Researcher: The surface this minibinder covers is a largely helical face of an Hpt domain-containing protein from Paracoccus, with nonpolar side chains interspersed among polar and charged ones.

The target sequence is: MTRISVLTVSEAARIDVQRLEQIIQELGEIAAGQIIGMALEQMALTLHRTVSAFQRGDPGMIVAHADKLSRLAWQMGMVTLTAVAIDVGACAERQDYTALAATVGRLERIGNHSLTELWDLRETP

The 92-residue starting binder is: MSKKNEKVAKEILEVIKKDDGDGDFDEDDIVNFFKGKDEIEFEDFLEVLKKSKKARAAFKMLLQFVKSGIITIEDAYEILKNTFEELKKENQ

Modelled complex:
């Protein structure tokens, strides 16, 4: 009785918790906490730089920052943020400025939500 | 970096690449990771990597985080030193 359309309506900011558990398991809680905190800082900075590059109309920097953001997000299991960052880069590369504007808006929303969720997970034992 | 250290770096690479994974790293990544560092003996580390899948996974993960820009080599090396002491205990 499962319907696929119900699962995709909101496209929530998915985080692969098993990836985060793997980091803790392999490095220990102290090291994993340090790394997740550093990743939060890098993703927040890179998200800001992506949005700022869009506001300045600098498509080369949009591509560069979005690519970096997608790599950072992938390492932290941020599945939705990774996908949206890739879309931003693709829109910038093909000069689809209407899609780019919409996708950057989505990136900012999903990015802020994902970073908040990761921050909350870091503070929860 | 000496020719001995380059040879051991190649052996480390071979050992960690045997486990299937999506790591995008090479011999230079390993050489750069240990450049100017002398608190971990390469041959001792290699023996731990050969015996422990957890050690291989941990080291590959640290290399990936350095390459992606999440952490610096200095931070990763400090984490490795602490983890290495625990992994040595597992082999006793």
């Amino acid at each position: 009785m499962t319907r696929i359309s119900v699962l995709t309506v909101s496209e929530a900011a998915r985080i692969d918790v098993q990836r985060l558990e793997q980091i803790i398991q392999e490095l220990g809680e102290i090291a994993a906490g340090q790394i997740i905190g550093m990743a939060l800082e890098q993703m927040a900075l890179t998200l800001h730089r992506t949005v700022s590059a869009f506001q300045r109309g600098d498509p080369g920097m949009i591509v560069a920052h979005a690519d970096k953001l997608s790599r950072l997000a992938w390492q932290m299991g941020m599945v939705t943020l990774t996908a949206v960052a890739i879309d931003v880069g693709a829109c910038a590369e093909r000069q689809d400025y209407t899609a780019l504007a919409a996708t950057v808006g989505r990136l900012e929303r999903i990015g802020n939500h994902s970073l908040t969720e990761l921050w909350d997970l870091r503070e929860t034992p | 970096m000496s020719k001995k250290n380059e040879k051991v770096a190649k052996e480390i690479l071979e050992v960690i690449k045997k486990d299937d994974g999506d790591g995008d790293f090479d011999e230079d990544d390993i050489v750069n990771f240990f450049k100017g560092k002398d608190e971990i003996e390469f041959e001792d580390f290699l023996e731990v990597l050969k015996k422990s899948k957890k050690a291989r996974a941990a080291f590959k993960m640290l290399l990936q985080f350095v390459k992606s820009g999440i952490i610096t080599i200095e931070d990763a090396y400090e984490i490795l030193k602490n983890t290495f002491e625990e992994l040595k205990k597992e082999n006793q």

How do they meet?

Modeller: All structures and binding effects here are computed, and would need confirming by experiment. On binder helix 4, Met61 and Leu62 lie against target Leu27, while Phe65 touches target Ile23, Ile35, Gln75 and Met76. In the following loop, Ile70 meets target Ala39, Leu72 and Gln75, and Ile71 meets target Met38. Helix 5 adds Asp75 and Ile79. Each candidate carries substitutions in the parent sequence, meaning the best binder so far.

Researcher: How would binding shift with Ile71→Phe/Thr83→Ile?

Modeller: It is predicted to strengthen greatly, and this becomes the parent sequence. Phe71 reaches beyond target Met38 to Ala39 and Gln42. On helix 5, Thr83 only grazes target Leu27, whereas Ile83 rests on target Ala31, Gln34 and Ile35. The binder also repositions, bringing its Lys54 onto target Leu27 and Gly28. Both substitutions plausibly bury more nonpolar surface, though their shares cannot be separated.

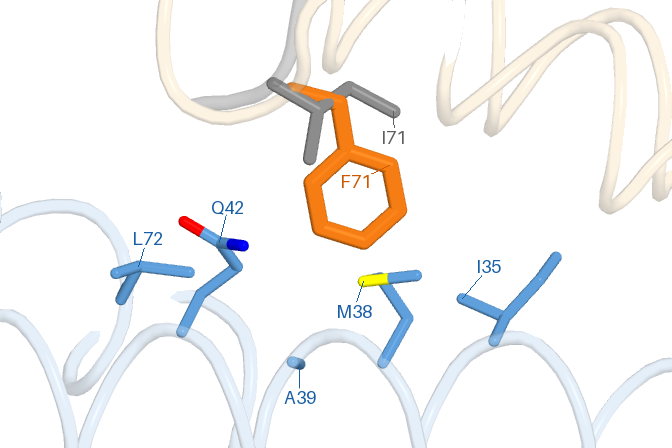
Ile71→Phe near target Met38, Ala39 and Gln42, with the old binder laid onto the new pose, the old side chain gray, the new one orange and target residues blue. Dashes in these pictures mark polar contacts in a single prediction; a bond that most other predictions lack is treated as absent in the text.

Researcher: Is Phe65→Leu/Phe71→Tyr a tighter or looser binder than the parent sequence?

Modeller: Much looser, by prediction. Phe65 sits against target Ile35, Gln75 and Met76, but the smaller leucine just brushes the first two. Tyr71 keeps the ring's contacts and adds hydrogen bonds to the target backbone at Ile35 and Ala39. Lost packing at 65 seems the likelier cause, although burying a hydroxyl may also cost something.

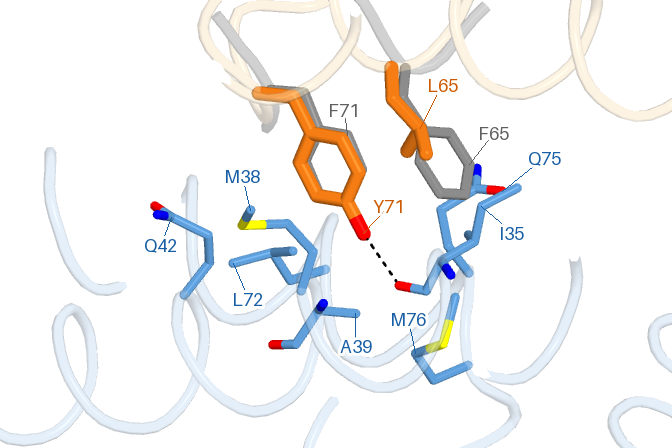
Phe65→Leu/Phe71→Tyr with target Ile35, Ala39, Gln75 and Met76.

Researcher: Consider Ile70→Asp/Glu86→Ser. Does it raise, lower or preserve binding?

Modeller: It lowers predicted binding sharply. Ile70 lies on target Arg71 and Leu72; aspartate instead meets target Gln42 and forms a salt bridge with target Lys68. On helix 5, position 86 trades contact with target Ile30 for a hydrogen bond to Gln34. Binder Phe65 also loses target Gln75 and Met76, so the polar gains apparently fail to repay the lost packing.

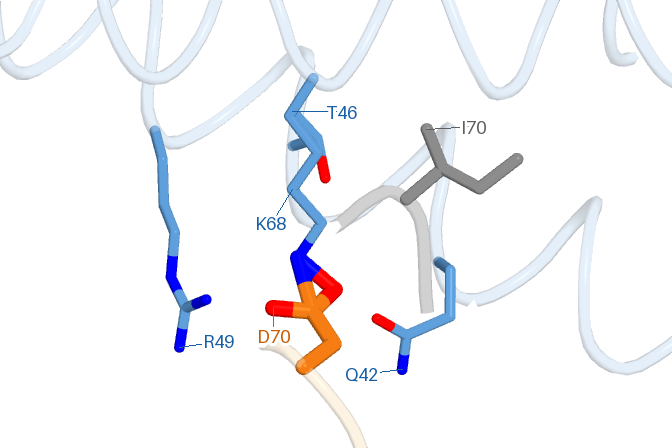
Ile70→Asp near target Gln42 and Lys68, with the old binder laid onto the new pose.

Researcher: Would Met61→Leu/Phe71→Trp outcompete the parent sequence?

Modeller: No, it is expected to lose badly. Met61 spans target Ile23, Leu27 and Ile35, while leucine keeps only Ile35. Trp71 adds target Ile35 to its contacts, but binder Phe65 loses it. Methionine's reach may matter, or the larger ring may displace its neighbour.

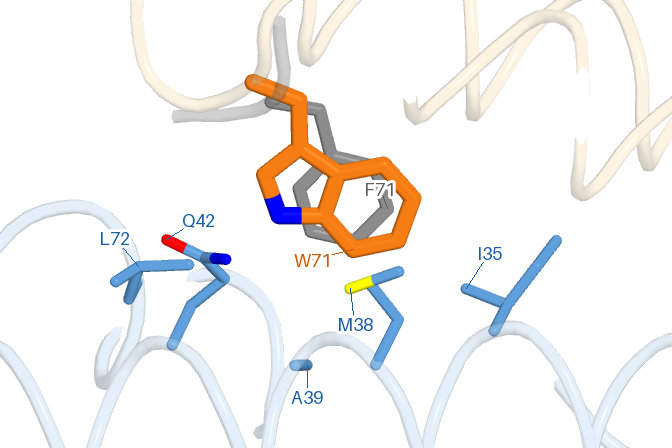
Phe71→Trp with target Ile35, Met38, Ala39 and Gln42.

Researcher: What happens to binding with Met61→Ala/Phe65→Met?

Modeller: It is predicted to weaken greatly. Ala61 retains only target Leu27, and Met65 only target Ile35, so neither reaches target Ile23, Gln75 or Met76. Trimming one side chain and removing the other's ring probably leaves this patch underfilled.

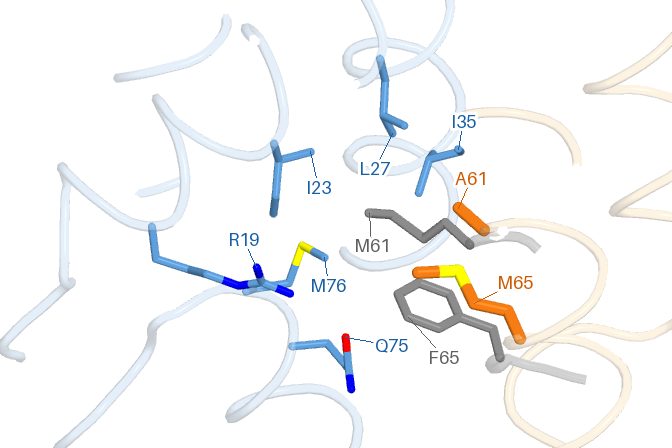
Met61→Ala/Phe65→Met with target Ile23, Leu27, Ile35 and Met76.

Researcher: Does Ser68→Asp/Ile70→Glu bind more tightly or more loosely?

Modeller: More loosely, as modelled. Ser68, at the end of binder helix 4, has a backbone hydrogen bond to target Arg71, and Ile70 covers target Arg71 and Leu72. Neither replacement holds a lasting contact, and the binder shifts. Two nearby carboxylates may prefer water to this surface.

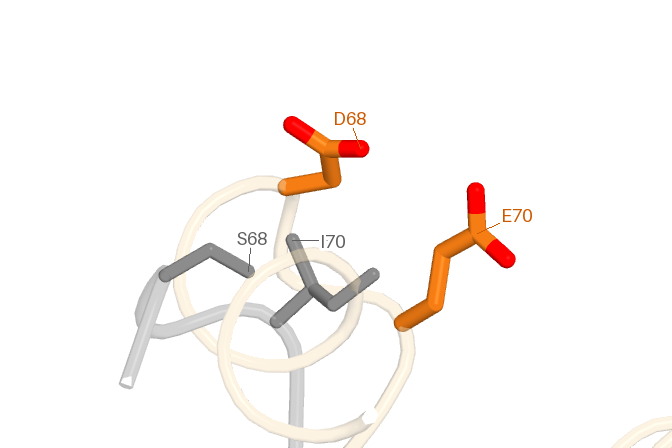
Ser68→Asp/Ile70→Glu, with the old binder laid onto the new pose and no target residue near enough to draw.

Researcher: Take Ile70→Thr/Glu90→Arg. Is binding raised, lowered or preserved?

Modeller: Lowered, in the prediction. Thr70 keeps target Leu72 but loses Arg71, while position 90 on helix 5 touches target Ile30 either way. That suggests threonine is too small or polar here, though the charge reversal could contribute.

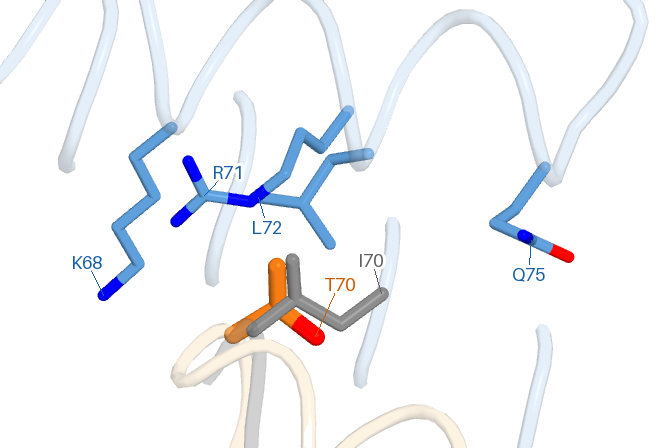
Ile70→Thr with target Lys68, Arg71, Leu72 and Gln75.

Researcher: Would Ala57→Leu/Ile83→Phe beat the parent sequence to the target?

Modeller: No, it is predicted to fall far behind. In the parent sequence, Ala57 on helix 4 skims target Glu26 and Leu27, and Ile83 fits against target Ala31, Gln34 and Ile35. The candidate cannot be placed reliably on the target, so crowding by the larger side chains is only a guess.

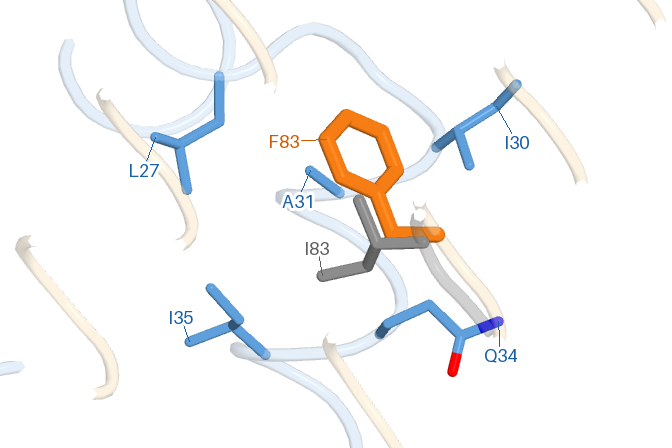
Ile83→Phe near target Ala31, Gln34 and Ile35, with the candidate laid onto the earlier pose.

Researcher: How would binding respond to Ser68→Asp/Leu87→Phe?

Modeller: It is expected to strengthen, and both substitutions enter the parent sequence. Asp68 keeps serine's backbone hydrogen bond to target Arg71. On helix 5, Leu87 has no stable contact, but Phe87 reaches target Ala31. Added nonpolar coverage may help, as may negative charge near arginine. Since Asp68 is accommodated here, suspicion for the earlier Ser68→Asp/Ile70→Glu loss falls on Glu70 or the pairing.

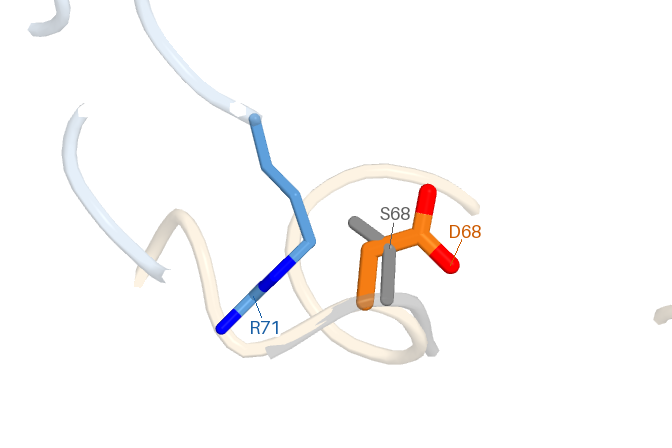
Ser68→Asp beside target Arg71.

Researcher: Relative to that parent sequence, is Phe65→Leu/Ile79→Asn tighter or looser?

Modeller: Far looser, as computed. Leu65 loses target Gln75 and Met76 and scarcely reaches Ile35. Asn79 touches target Met38 as isoleucine does, but sets a polar amide against a nonpolar side chain. Either could hurt, and the loss at 65 echoes the earlier leucine candidate.

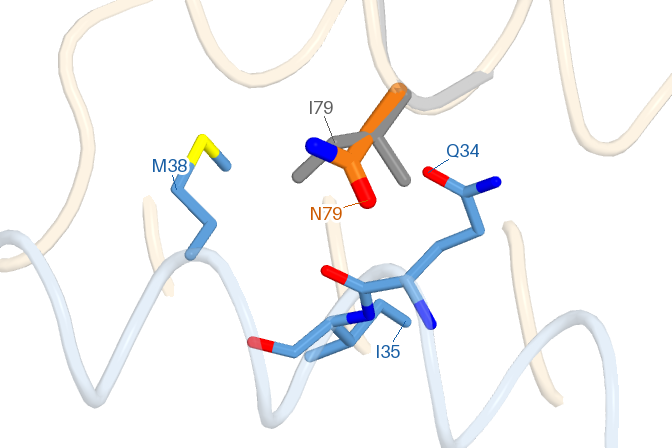
Ile79→Asn with target Gln34, Ile35 and Met38.

Researcher: Consider Ala57→Ser/Ile70→Asp. Does binding rise, fall or hold?

Modeller: Predicted binding falls steeply. Ser57 turns a glancing contact with target Glu26 into a hydrogen bond. Asp70 leaves target Arg71 and Leu72 for salt bridges with Arg49 and Lys68, and binder Lys54 comes off target Leu27 and Gly28. Polar pairs must shed water to form, which may make them poor replacements for that packing.

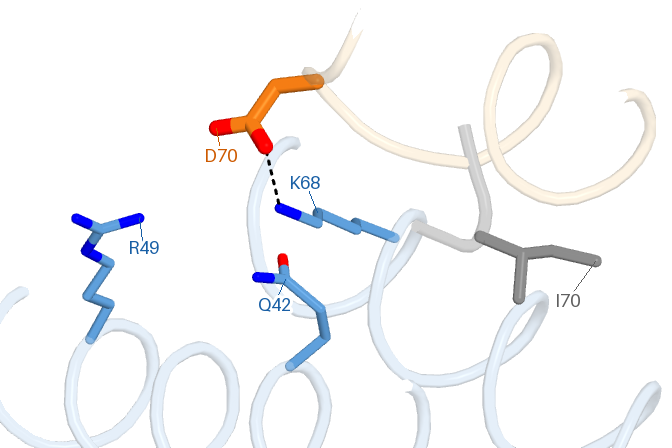
Ile70→Asp near target Arg49 and Lys68, with the old binder laid onto the new pose.

Researcher: Would Phe71→Leu/Glu86→Ile win against the parent sequence?

Modeller: No, it is predicted to lose heavily. Leu71 holds target Met38 and Gln42 but gives up Ile35 and Ala39, and binder Asp75 loses target Met38. Position 86 touches target Ile30 before and after, so the missing ring is the more evident explanation.

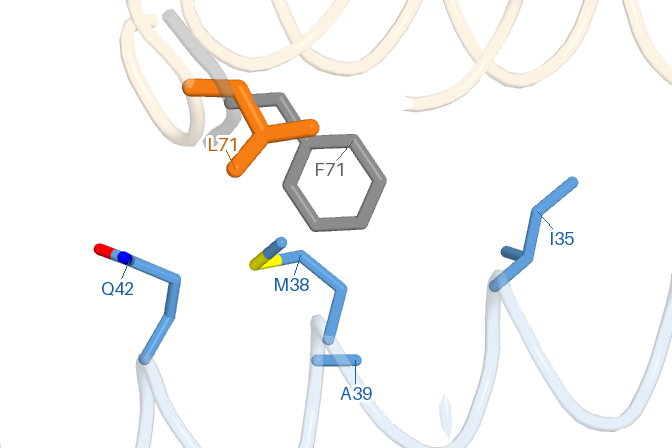
Phe71→Leu with target Ile35, Met38, Ala39 and Gln42.

Researcher: How would Met61→Trp/Phe65→Val change binding?

Modeller: Modelled binding weakens greatly. Trp61 exchanges target Ile23 for Met76, while Val65 keeps none of phenylalanine's contacts. Binder Asp68 also loses its hydrogen bond to target Arg71. Extra bulk at 61 apparently cannot stand in for a ring at 65.

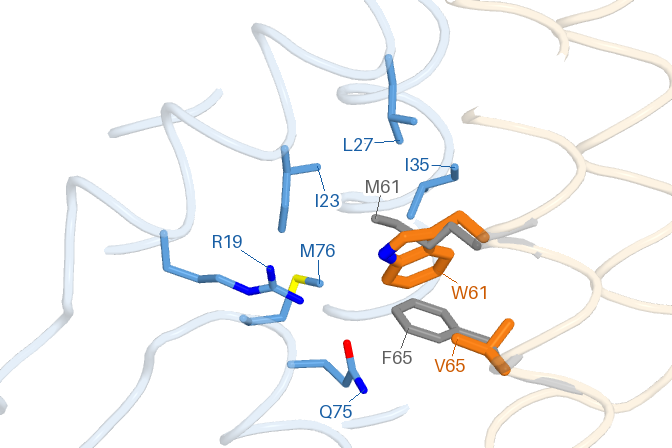
Met61→Trp/Phe65→Val with target Ile23, Leu27, Ile35 and Met76.

Researcher: Is Leu62→Ala/Asp68→Asn a tighter or looser candidate?

Modeller: Looser, by prediction. Leu62 touches target Ile35, which alanine no longer reaches. Asn68 preserves the backbone hydrogen bond to target Arg71 but removes the negative charge. Lost packing, reduced electrostatic attraction or both could be responsible.

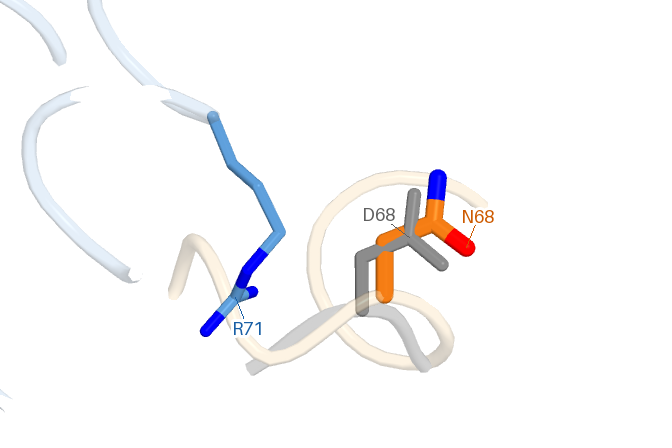
Asp68→Asn beside target Arg71.

Researcher: Take Lys54→Leu/Phe71→Leu. Does it raise, lower or preserve binding?

Modeller: It greatly lowers computed binding. On helix 4, Leu54 keeps target Leu27 but loses Gly28. Leu71 again lets go of target Ile35 and Ala39, and the hydrogen bond to target Arg71 disappears. A similar loss with a different partner substitution strengthens the case for Phe71, without isolating it.

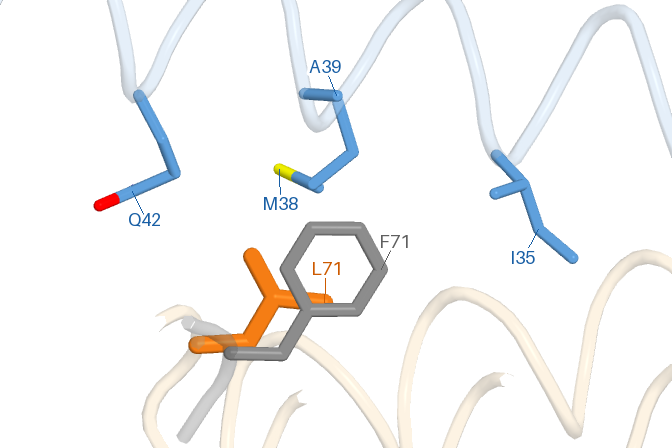
Phe71→Leu beside target Ile35, Met38, Ala39 and Gln42.

Researcher: Would Leu62→Ile/Asp68→Glu outcompete the parent sequence?

Modeller: Plausibly not; they are predicted to be about evenly matched, so the parent sequence stays. Ile62 still touches target Ile35. Glu68 keeps the backbone bond to target Arg71 and adds a hydrogen bond to target Gln75. Both substitutions conserve the chemistry, and the extra bond brings no evident net gain.

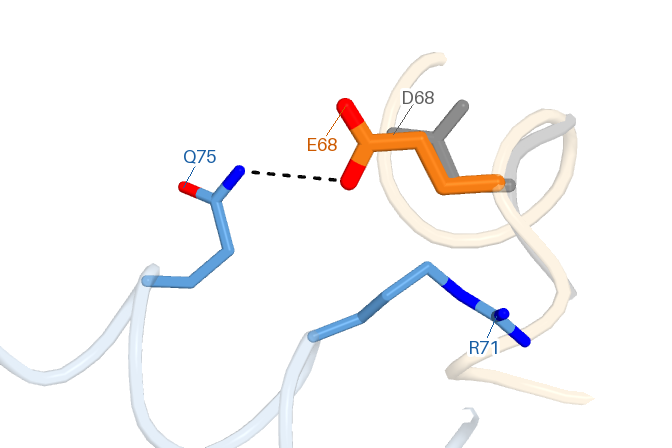
Asp68→Glu with target Arg71 and Gln75.

Researcher: How would binding shift if the binder took on Glu27→Leu/Ile70→Leu?

Modeller: It is predicted to strengthen, making this the parent sequence. Binder position 27, on helix 2, has no persistent target contact in either form, and Leu70 lies on target Arg71 and Leu72 just as isoleucine does. The contacts do not explain the gain; a subtler fit or an effect within the binder is possible.

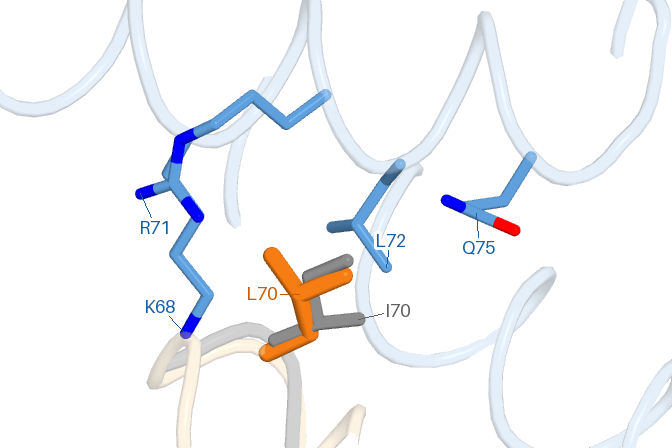
Ile70→Leu with target Lys68, Arg71, Leu72 and Gln75.

Researcher: Against that parent sequence, is Leu70→Tyr/Ile83→Ala tighter or looser?

Modeller: Neither; predicted affinity is about the same, and the substitutions are not kept. Tyr70 retains target Arg71 and Leu72 and adds Lys68, while Ala83 still touches target Ala31. Binder Phe65 gains target Leu72, but binder Met61 loses target Leu27. Gains and losses may cancel.

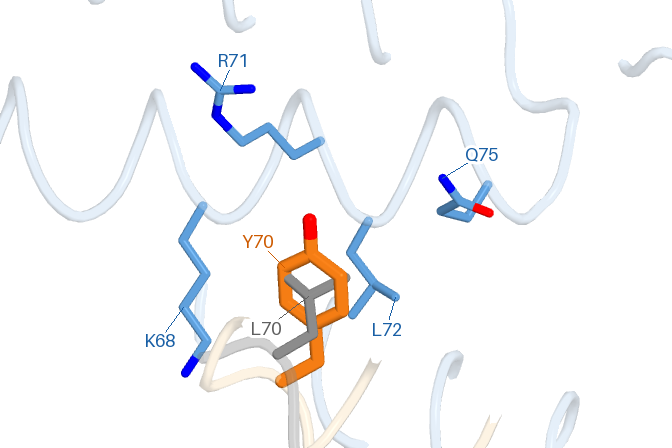
Leu70→Tyr with target Lys68, Arg71, Leu72 and Gln75.

Researcher: Which design comes out best overall?

Modeller: The one carrying Glu27→Leu/Ser68→Asp/Ile70→Leu/Ile71→Phe/Thr83→Ile/Leu87→Phe. It is predicted to bind far better than the starting binder, with a confidently modelled interface.

Its sequence is: MSKKNEKVAKEILEVIKKDDGDGDFDLDDIVNFFKGKDEIEFEDFLEVLKKSKKARAAFKMLLQFVKDGLFTIEDAYEILKNIFEEFKKENQ

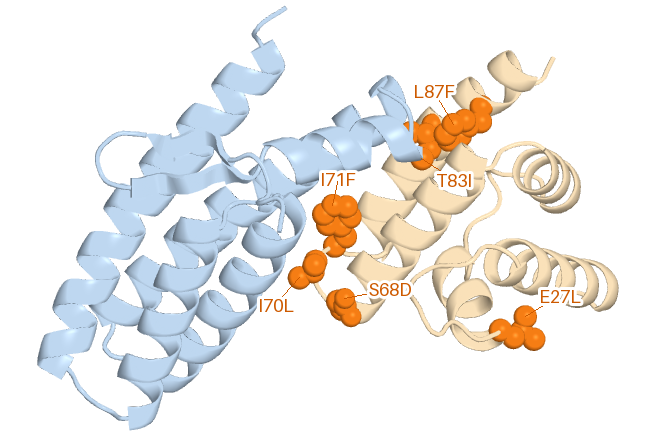
The whole final complex, with the target pale blue, the binder pale orange and side chains that differ from the start as orange spheres.

Researcher: What does this target want from a binder?

Modeller: The predictions favor broad nonpolar coverage around target Ile35 and Met38, although paired substitutions make each position's preference an inference. The binder's core is a long, flexible Met61 across target Ile23, Leu27 and Ile35, a Phe65 ring against target Ile35, Gln75 and Met76, and a Phe71 ring over target Ile35, Met38, Ala39 and Gln42. Every candidate replacing any of these is predicted to be much weaker, even with another aromatic at 71.

Around that core, the predictions favor a sizeable hydrophobic side chain at binder 70, such as leucine, with tyrosine apparently tolerated. They also favor leucine or isoleucine at 62, isoleucine at 79, an acidic residue at 68 near target Arg71, and phenylalanine at 87 over target Ala31. Binder 83 appears to accept isoleucine or alanine. They argue against enlarging 57 and 83 together, putting acidic or small polar residues at 70, and giving up nonpolar packing to gain salt bridges or hydrogen bonds.